Substitutions in a minibinder designed against a Rheinheimera DUF167 family protein

Target sequence: MLKPLPGGGFELRLYIQPGASRDQLVGLHDGAIKIAIKAPPVDGKANAYLQQLLADWFGVRKNQLQLVRGELNRQKTWHVAPPCQVPPEFSPYLEAL

Starting binder sequence: SNNRKKLTEAELKELKAIAKEFLLINARGGDPDKRIELLLKMASILGSDELAKKARAARDEYRKTGDAAAFQKRVSQIYDDIKDLKNKIQQ

This is the structural model for those sequences.
């Protein structure tokens, strides 16, 4: 789920599937946005890869992204600081009001 | 102000659609006039003259100063106030 934060940013609840053939938003998984990523399932490398991928997708710098939960878990929570662009494929998961 | 008791299902659906459009535009710092238009529509659905007044004040201040960061902060706060009022009405 993509949830607005006070001040104009978003909280991203993600389920990460590493070792995929391509990076893509897959859909929902248990209330989280499932994202397949090419990075191998190796400690720490998936988080760094995901940070750069999210930065590219949301049109932000890496320092606008903060991993707030799930450093060692496939379920991860990230915060994105504004200004940012919500990718069109994320729009269906935006919790408005 | 004129606070309505509970929104109809149709009004709530419309409010949420407008809110989603606002959030997408606001996230990228998009057209200030469009952002204000959407806030005014939400205030109207909620029956809140106070929120409408806040939205017009934010527009007027931005037109005077050109301060995009201050405008961003004000419209994001008005959205938060809209959310709080909607939750109060629907409880």
């Amino acid at each position: 789920m993509l949830k607005p934060l006070p001040g104009g940013g978003f909280e991203l609840r993600l389920y990460i599937q590493p070792g995929a053939s391509r990076d893509q938003l897959v859909g929902l998984h248990d209330g989280a946005i499932k994202i397949a990523i090419k990075a191998p399932p190796v400690d720490g490398k998936a988080n760094a890869y995901l940070q750069q991928l999210l930065a590219d997708w949301f049109g932000v710098r890496k320092n606008q992204l903060q991993l707030v939960r799930g450093e060692l878990n496939r379920q991860k929570t990230w915060h994105v600081a504004p200004p940012c662009q919500v990718p069109p494929e994320f729009s269906p998961y935006l919790e408005a009001l | 102000s004129n606070n309505r008791k509970k929104l109809t299902e149709a009004e709530l659906k419309e409010l949420k659609a407008i809110a989603k459009e606002f959030l997408l535009i606001n996230a990228r710092g998009g057209d200030p006039d469009k952002r204000i238009e959407l806030l005014l529509k939400m205030a109207s659905i909620l029956g809140s003259d106070e929120l409408a007044k806040k939205a017009r004040a934010a527009r007027d201040e931005y037109r005077k100063t050109g301060d995009a960061a201050a405008f961003q902060k004000r419209v994001s706060q008005i959205y938060d106030d809209i959310k709080d009022l909607k939750n109060k009405i629907q409880q």

The starting binder, 91 residues long, met the target mainly along its C-terminal stretch. From binder helix 1, L15 and A19 lay against target L97, L23 against P4, L94 and A96, and L24 against V86 and L94, while K20 rested on L94 and hydrogen bonded to the backbone of S91. In the following loop, binder A27 and R28 paired with target C84 through main-chain hydrogen bonds. From helix 4, binder Y79, K83 and K86 gathered around target L97. All structures and outcomes here were computed, and none was measured.

Design 1. With L15F + L24F + D80L, the complex was predicted to be far less stable than with the starting binder. Binder L15 had contacted target L97, L24 had covered V86 and L94, and D80 had grazed P6. No reliable binding mode emerged. The aromatic rings may have been too bulky for the leucine sites, but the three substitutions could not be separated.

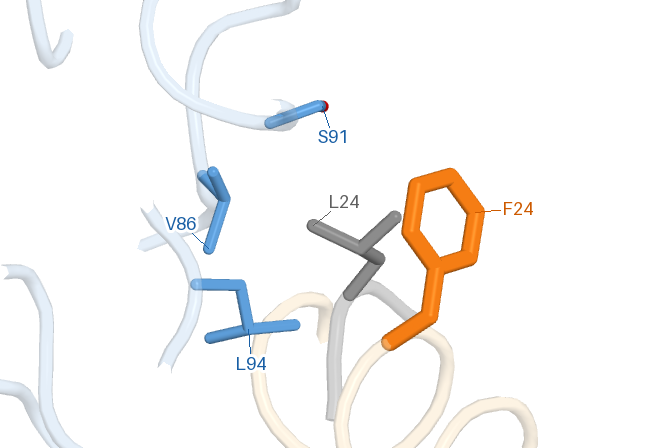
L24F with target V86, S91 and L94; in the close-ups, the old side chain is gray, the new one orange and target residues blue. Each close-up shows one of several predicted models, with close polar atoms joined by dashes; a bond that most other predictions lack is treated as absent in the text.

Design 2. Given R28W + Y79D + D80E, predicted binding dropped sharply, and the binder could not be placed with confidence. Binder Y79 had both packed against target L97 and hydrogen bonded to its backbone. A short, charged aspartate would plausibly suit that leucine poorly, although the substitutions at R28, beside target C84, and D80, near P6, may also have contributed.

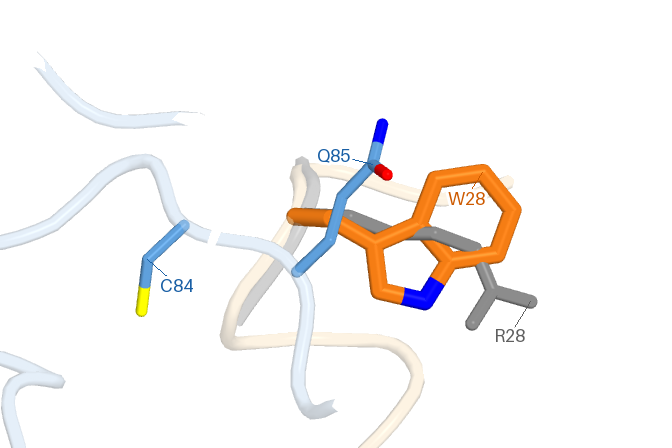
R28W, superimposed on the earlier design's pose, with target C84 and Q85.

Design 3. The A27G + R28P + S76N change helped predicted binding. The binder loop gave up its main-chain bonds to target C84 and its packing on F10, leaving G27 and P28 in only light contact around C84 and Q85. Whereas binder S76 had made no consistent contact, N76 lay against target G7 and hydrogen bonded to its backbone. Binder L24 gained a backbone bond to Q85 and packing on S91, and Y79 reached P4. These gains apparently outweighed the losses, and all three substitutions were carried forward in what became the best design so far.

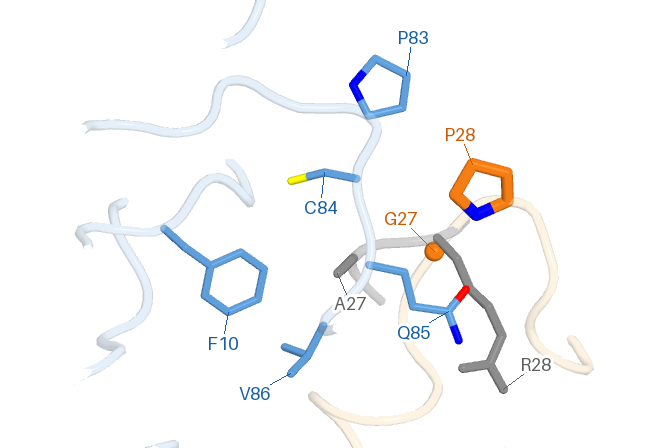
A27G + R28P with target F10, P83, C84, Q85 and V86.

Design 4. With K20F + I25N + N26Q, the modelled association deteriorated greatly, and no dependable pose remained. Binder K20 had combined packing on target L94 with a hydrogen bond to the S91 backbone, which a phenylalanine side chain cannot donate. That loss was one possible cause, though I25 and N26, both at the fringe near target Q85, changed too.

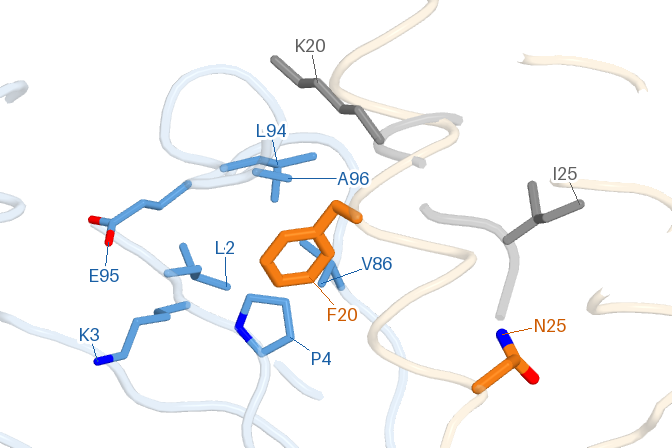
K20F + I25N with target residues including P4, V86, L94 and A96.

Design 5. L24I left the predicted hold on the target looser than that of the best design so far. Binder I24 kept the backbone bond to target Q85 and the contact with S91, but no longer packed against V86 or L94. Isoleucine matches leucine in size but branches closer to the main chain, suggesting that this hydrophobic patch was sensitive to shape.

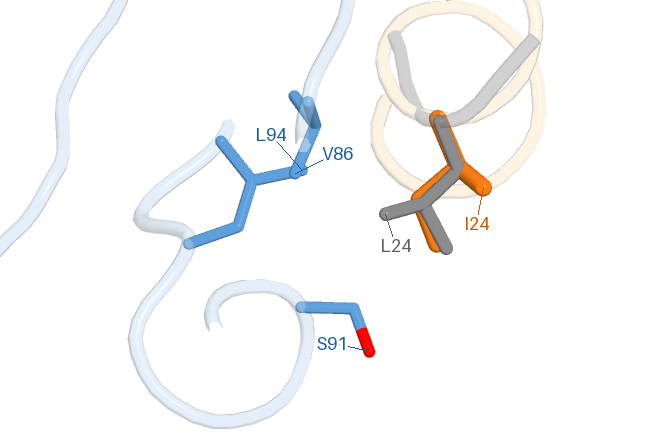
L24I with target V86, S91 and L94.

Design 6. Introducing K20R + N26F + N76S gave much looser predicted binding. Binder R20 preserved the bond to target S91 but not the packing on L94. F26 found a contact with target G8, and S76 bonded to the G8 backbone in place of the asparagine's contacts with G7. The backbone bond from binder L24 to Q85 also disappeared. The new contacts apparently did not make up for the old.

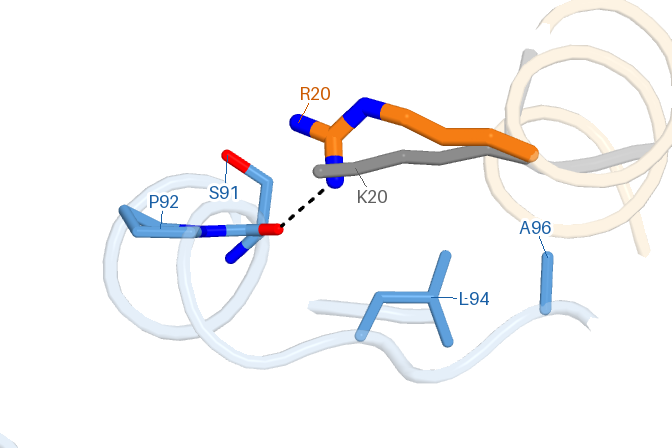
K20R with target S91, P92, L94 and A96.

Design 7. With L23Q + I25F + N26H, the complex was expected to be much less stable, and its arrangement was uncertain. Binder L23 had bridged target P4, L94 and A96, a nonpolar surface likely to be a poor match for a glutamine amide. The accompanying rings at positions 25 and 26, near target Q85, prevented a firm attribution.

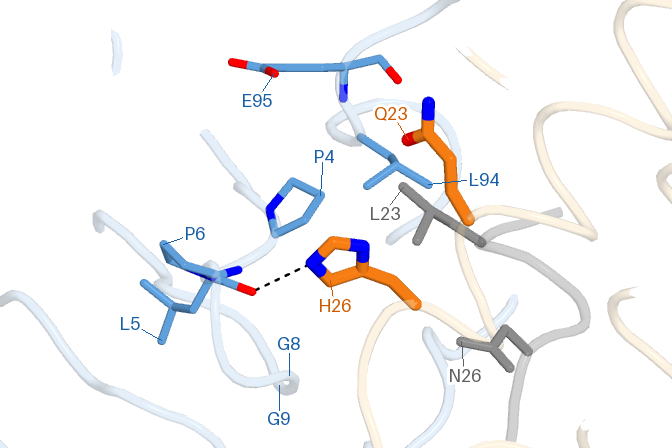
L23Q + N26H with target residues including P4, P6, G8 and L94.

Design 8. Given G29N, predicted binding stayed about level. In the binder loop, G29 had formed a backbone hydrogen bond to target Q85, whereas N29 only brushed that residue. The bond therefore seemed to contribute little on balance. The best design so far retained glycine.

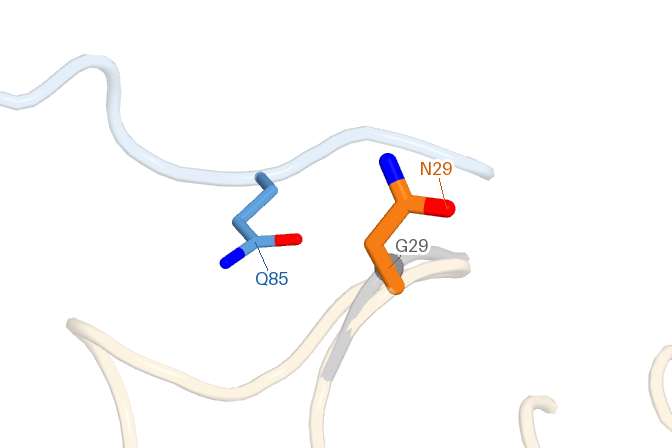
G29N with target Q85.

Design 9. The L24V change hurt predicted binding severely. Binder V24 maintained the backbone bond to target Q85 but lost all packing on V86, S91 and L94, and binder Y79 lost its contact with P4. Valine branches early like isoleucine and is one carbon smaller. Its greater penalty supported the inference that the reach and shape of leucine mattered here.

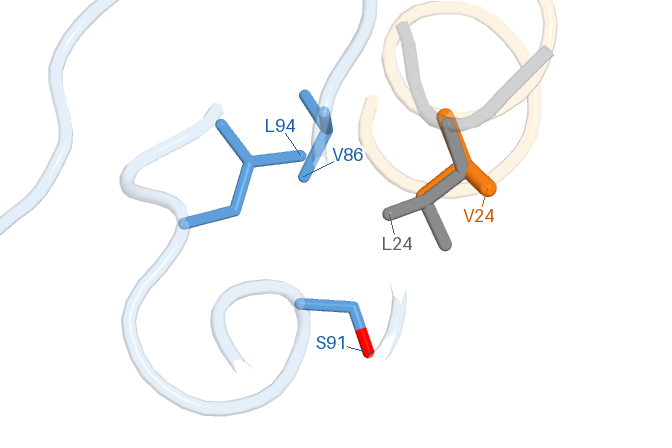
L24V with target V86, S91 and L94.

Design 10. With K5R + I25L + D80Q, the modelled association deteriorated. Binder position 5 remained without a regular target contact, and position 25 still only skimmed Q85. In the best design so far, binder D80 lay against target P6 and hydrogen bonded to the G7 backbone, but Q80 merely grazed P6. Binder N76 also lost G7, and Y79 lost P4. The longer side chain at 80 may have unsettled helix 4, although it was not tested alone.

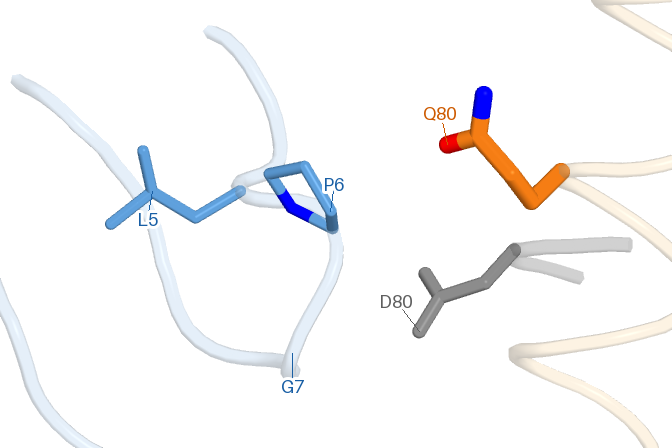
D80Q with target L5, P6 and G7.

Design 11. N26I left the predicted hold far looser. Binder N26 had only lightly touched target C84 and Q85, and I26 made no persistent contact. Binder P28 gained packing on P83, while L24 lost its backbone bond to Q85. So large an effect from so marginal a contact suggested an indirect role, perhaps that asparagine supported a loop conformation unfavorable to isoleucine.

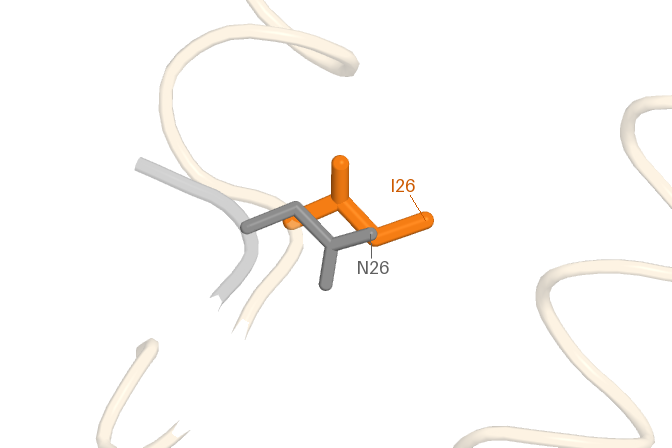
N26I, with no target residue near enough to be drawn.

Design 12. Introducing L15M + K20R + I25L produced much looser binding in the prediction. Binder M15 still packed against target L97, but L25 lost its slight contact with Q85. As in design 6, R20 bonded to S91 without packing on L94. The backbone bond from binder L24 to Q85 and the contacts of N76 with G7 vanished too. Arginine may have fitted less well than lysine, but it never appeared alone.

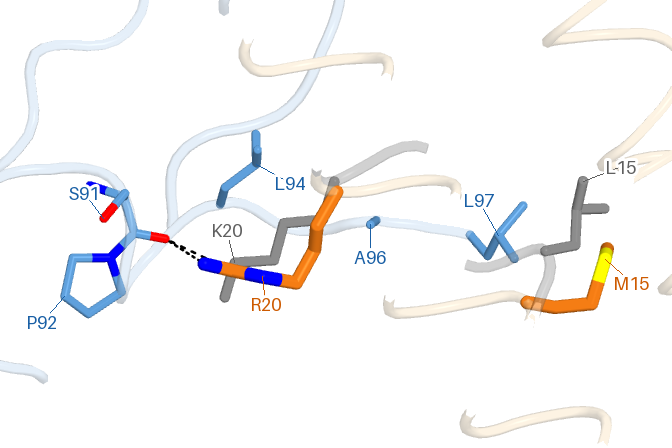
K20R + L15M with target S91, P92, L94, A96 and L97.

Design 13. With K16L + A19S + L23R, the complex was predicted to be far less stable, and no trustworthy pose was obtained. Binder K16 had been at the edge of target A96 and L97, A19 against L97, and L23 on P4, L94 and A96. Placing a hydroxyl and a charge against this nonpolar surface probably carried a desolvation cost, though the share of each substitution was unknown.

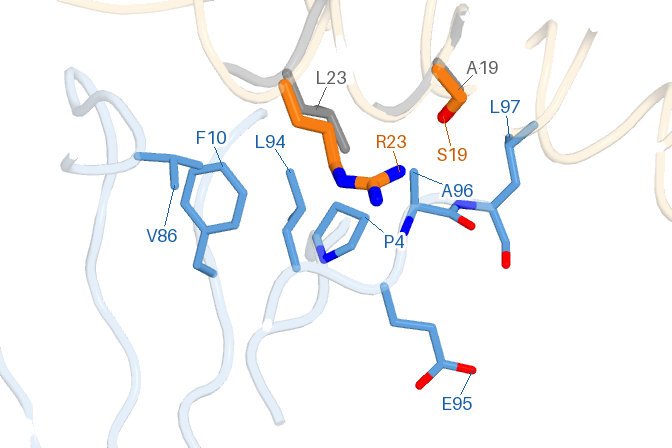
L23R + A19S, superimposed on the earlier design's pose, with target residues including P4, L94, A96 and L97.

Design 14. Given N76A, predicted binding fell steeply, and the binder no longer docked convincingly. Alanine lacks the amide with which binder N76 had hydrogen bonded to target G7, whose missing side chain leaves the backbone accessible. This single substitution suggested that the asparagine was an important anchor. Designs with serine here had kept a pose, so the bond to G7 was not needed in every context.

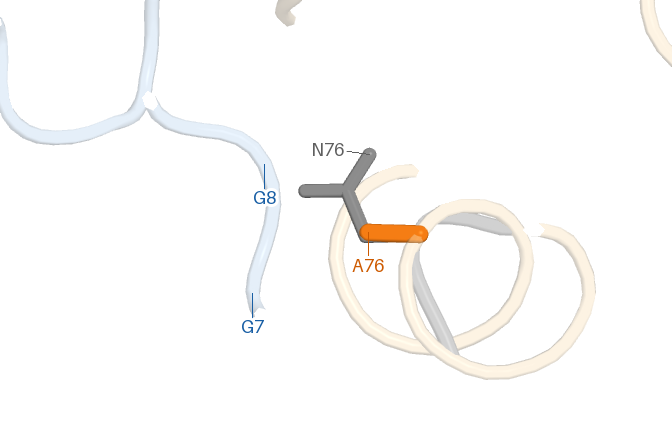
N76A, superimposed on the earlier design's pose, with target G7 and G8.

Design 15. The A19S + L23V + D80E change hurt predicted binding badly. Binder S19 kept its packing on target L97 and added a hydrogen bond to that residue's backbone. However, the shorter V23 contacted P4 and L94 without reaching A96, and E80 stayed on P6 but lost the bond to G7. Bonds from binder K20 to S91, L24 to Q85 and N76 to G7 were also lost. One new hydrogen bond apparently could not offset such widespread loosening.

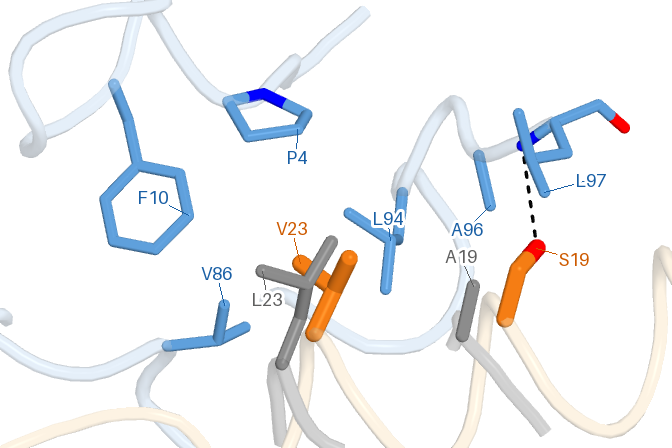
L23V + A19S with target P4, F10, V86, L94, A96 and L97.

Design 16. With I25M, the modelled association seemed to hold. Both side chains at this position in binder helix 1 only grazed target Q85, consistent with a peripheral site able to accept another aliphatic residue. The substitution was not carried forward.

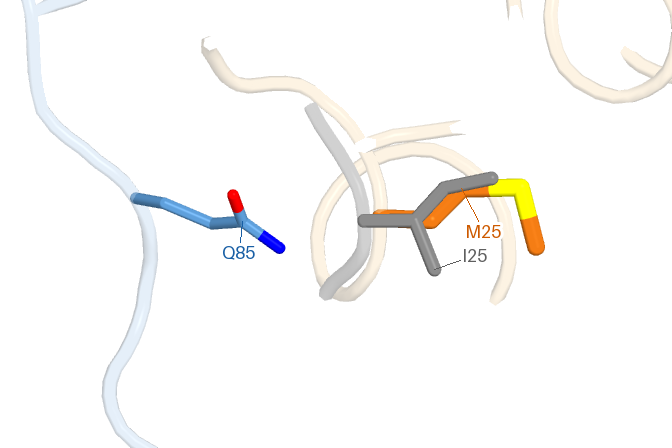
I25M with target Q85.

Design 17. K83A left the predicted hold tighter than that of the best design so far, and was kept. Binder K83 in helix 4 had packed against target L97, whereas A83 hardly reached it, so the contacts did not explain the gain. Removing a long, charged side chain may have eased crowding around L97.

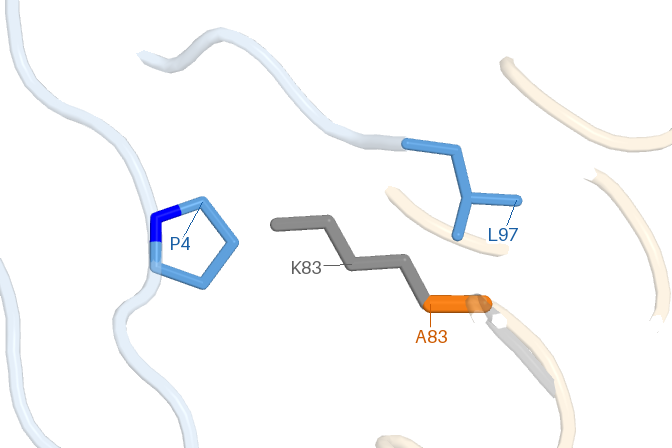
K83A with target P4 and L97.

Design 17 was the best overall, carrying A27G + R28P + S76N + K83A. It was predicted to bind far better than the starting binder, with a confidently modelled interface.

Final binder sequence: SNNRKKLTEAELKELKAIAKEFLLINGPGGDPDKRIELLLKMASILGSDELAKKARAARDEYRKTGDAAAFQKRVNQIYDDIADLKNKIQQ

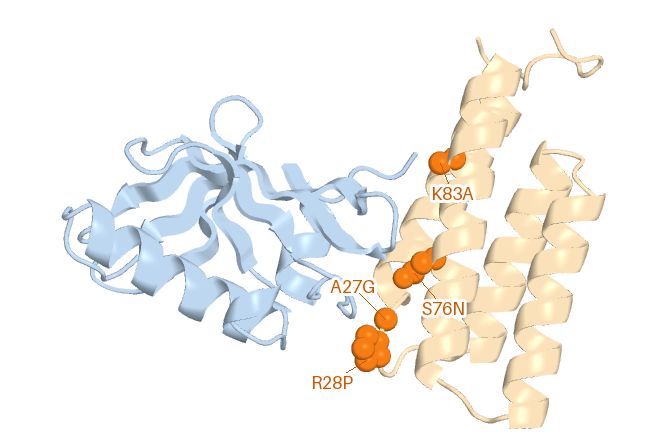
The whole final complex, with the target in pale blue, the binder in pale orange and the side chains that differ from the start as orange spheres.

For this target, the predictions favored nonpolar packing bordered by hydrogen bonds to the target backbone. Binder position 24 needed leucine to cover target V86, S91 and L94, and position 76 favored asparagine at G7. The preferred interface also had binder L23 across target P4, L94 and A96, with L15, A19, Y79 and K86 around L97, where alanine at 83 did better than lysine. Binder K20, Y79 and D80 bonded to the backbones of target S91, L97 and G7, respectively. The loop carried G27 and P28, introduced only alongside N76, while positions 25 and 29 tolerated methionine and asparagine.

Single substitutions argued against isoleucine or valine at binder position 24, isoleucine at 26 and alanine at 76. More tentatively, because they were seen only in combinations, the predictions disfavored polar or shorter side chains at 23, replacement of K20 or Y79, and longer or nonpolar side chains at 80.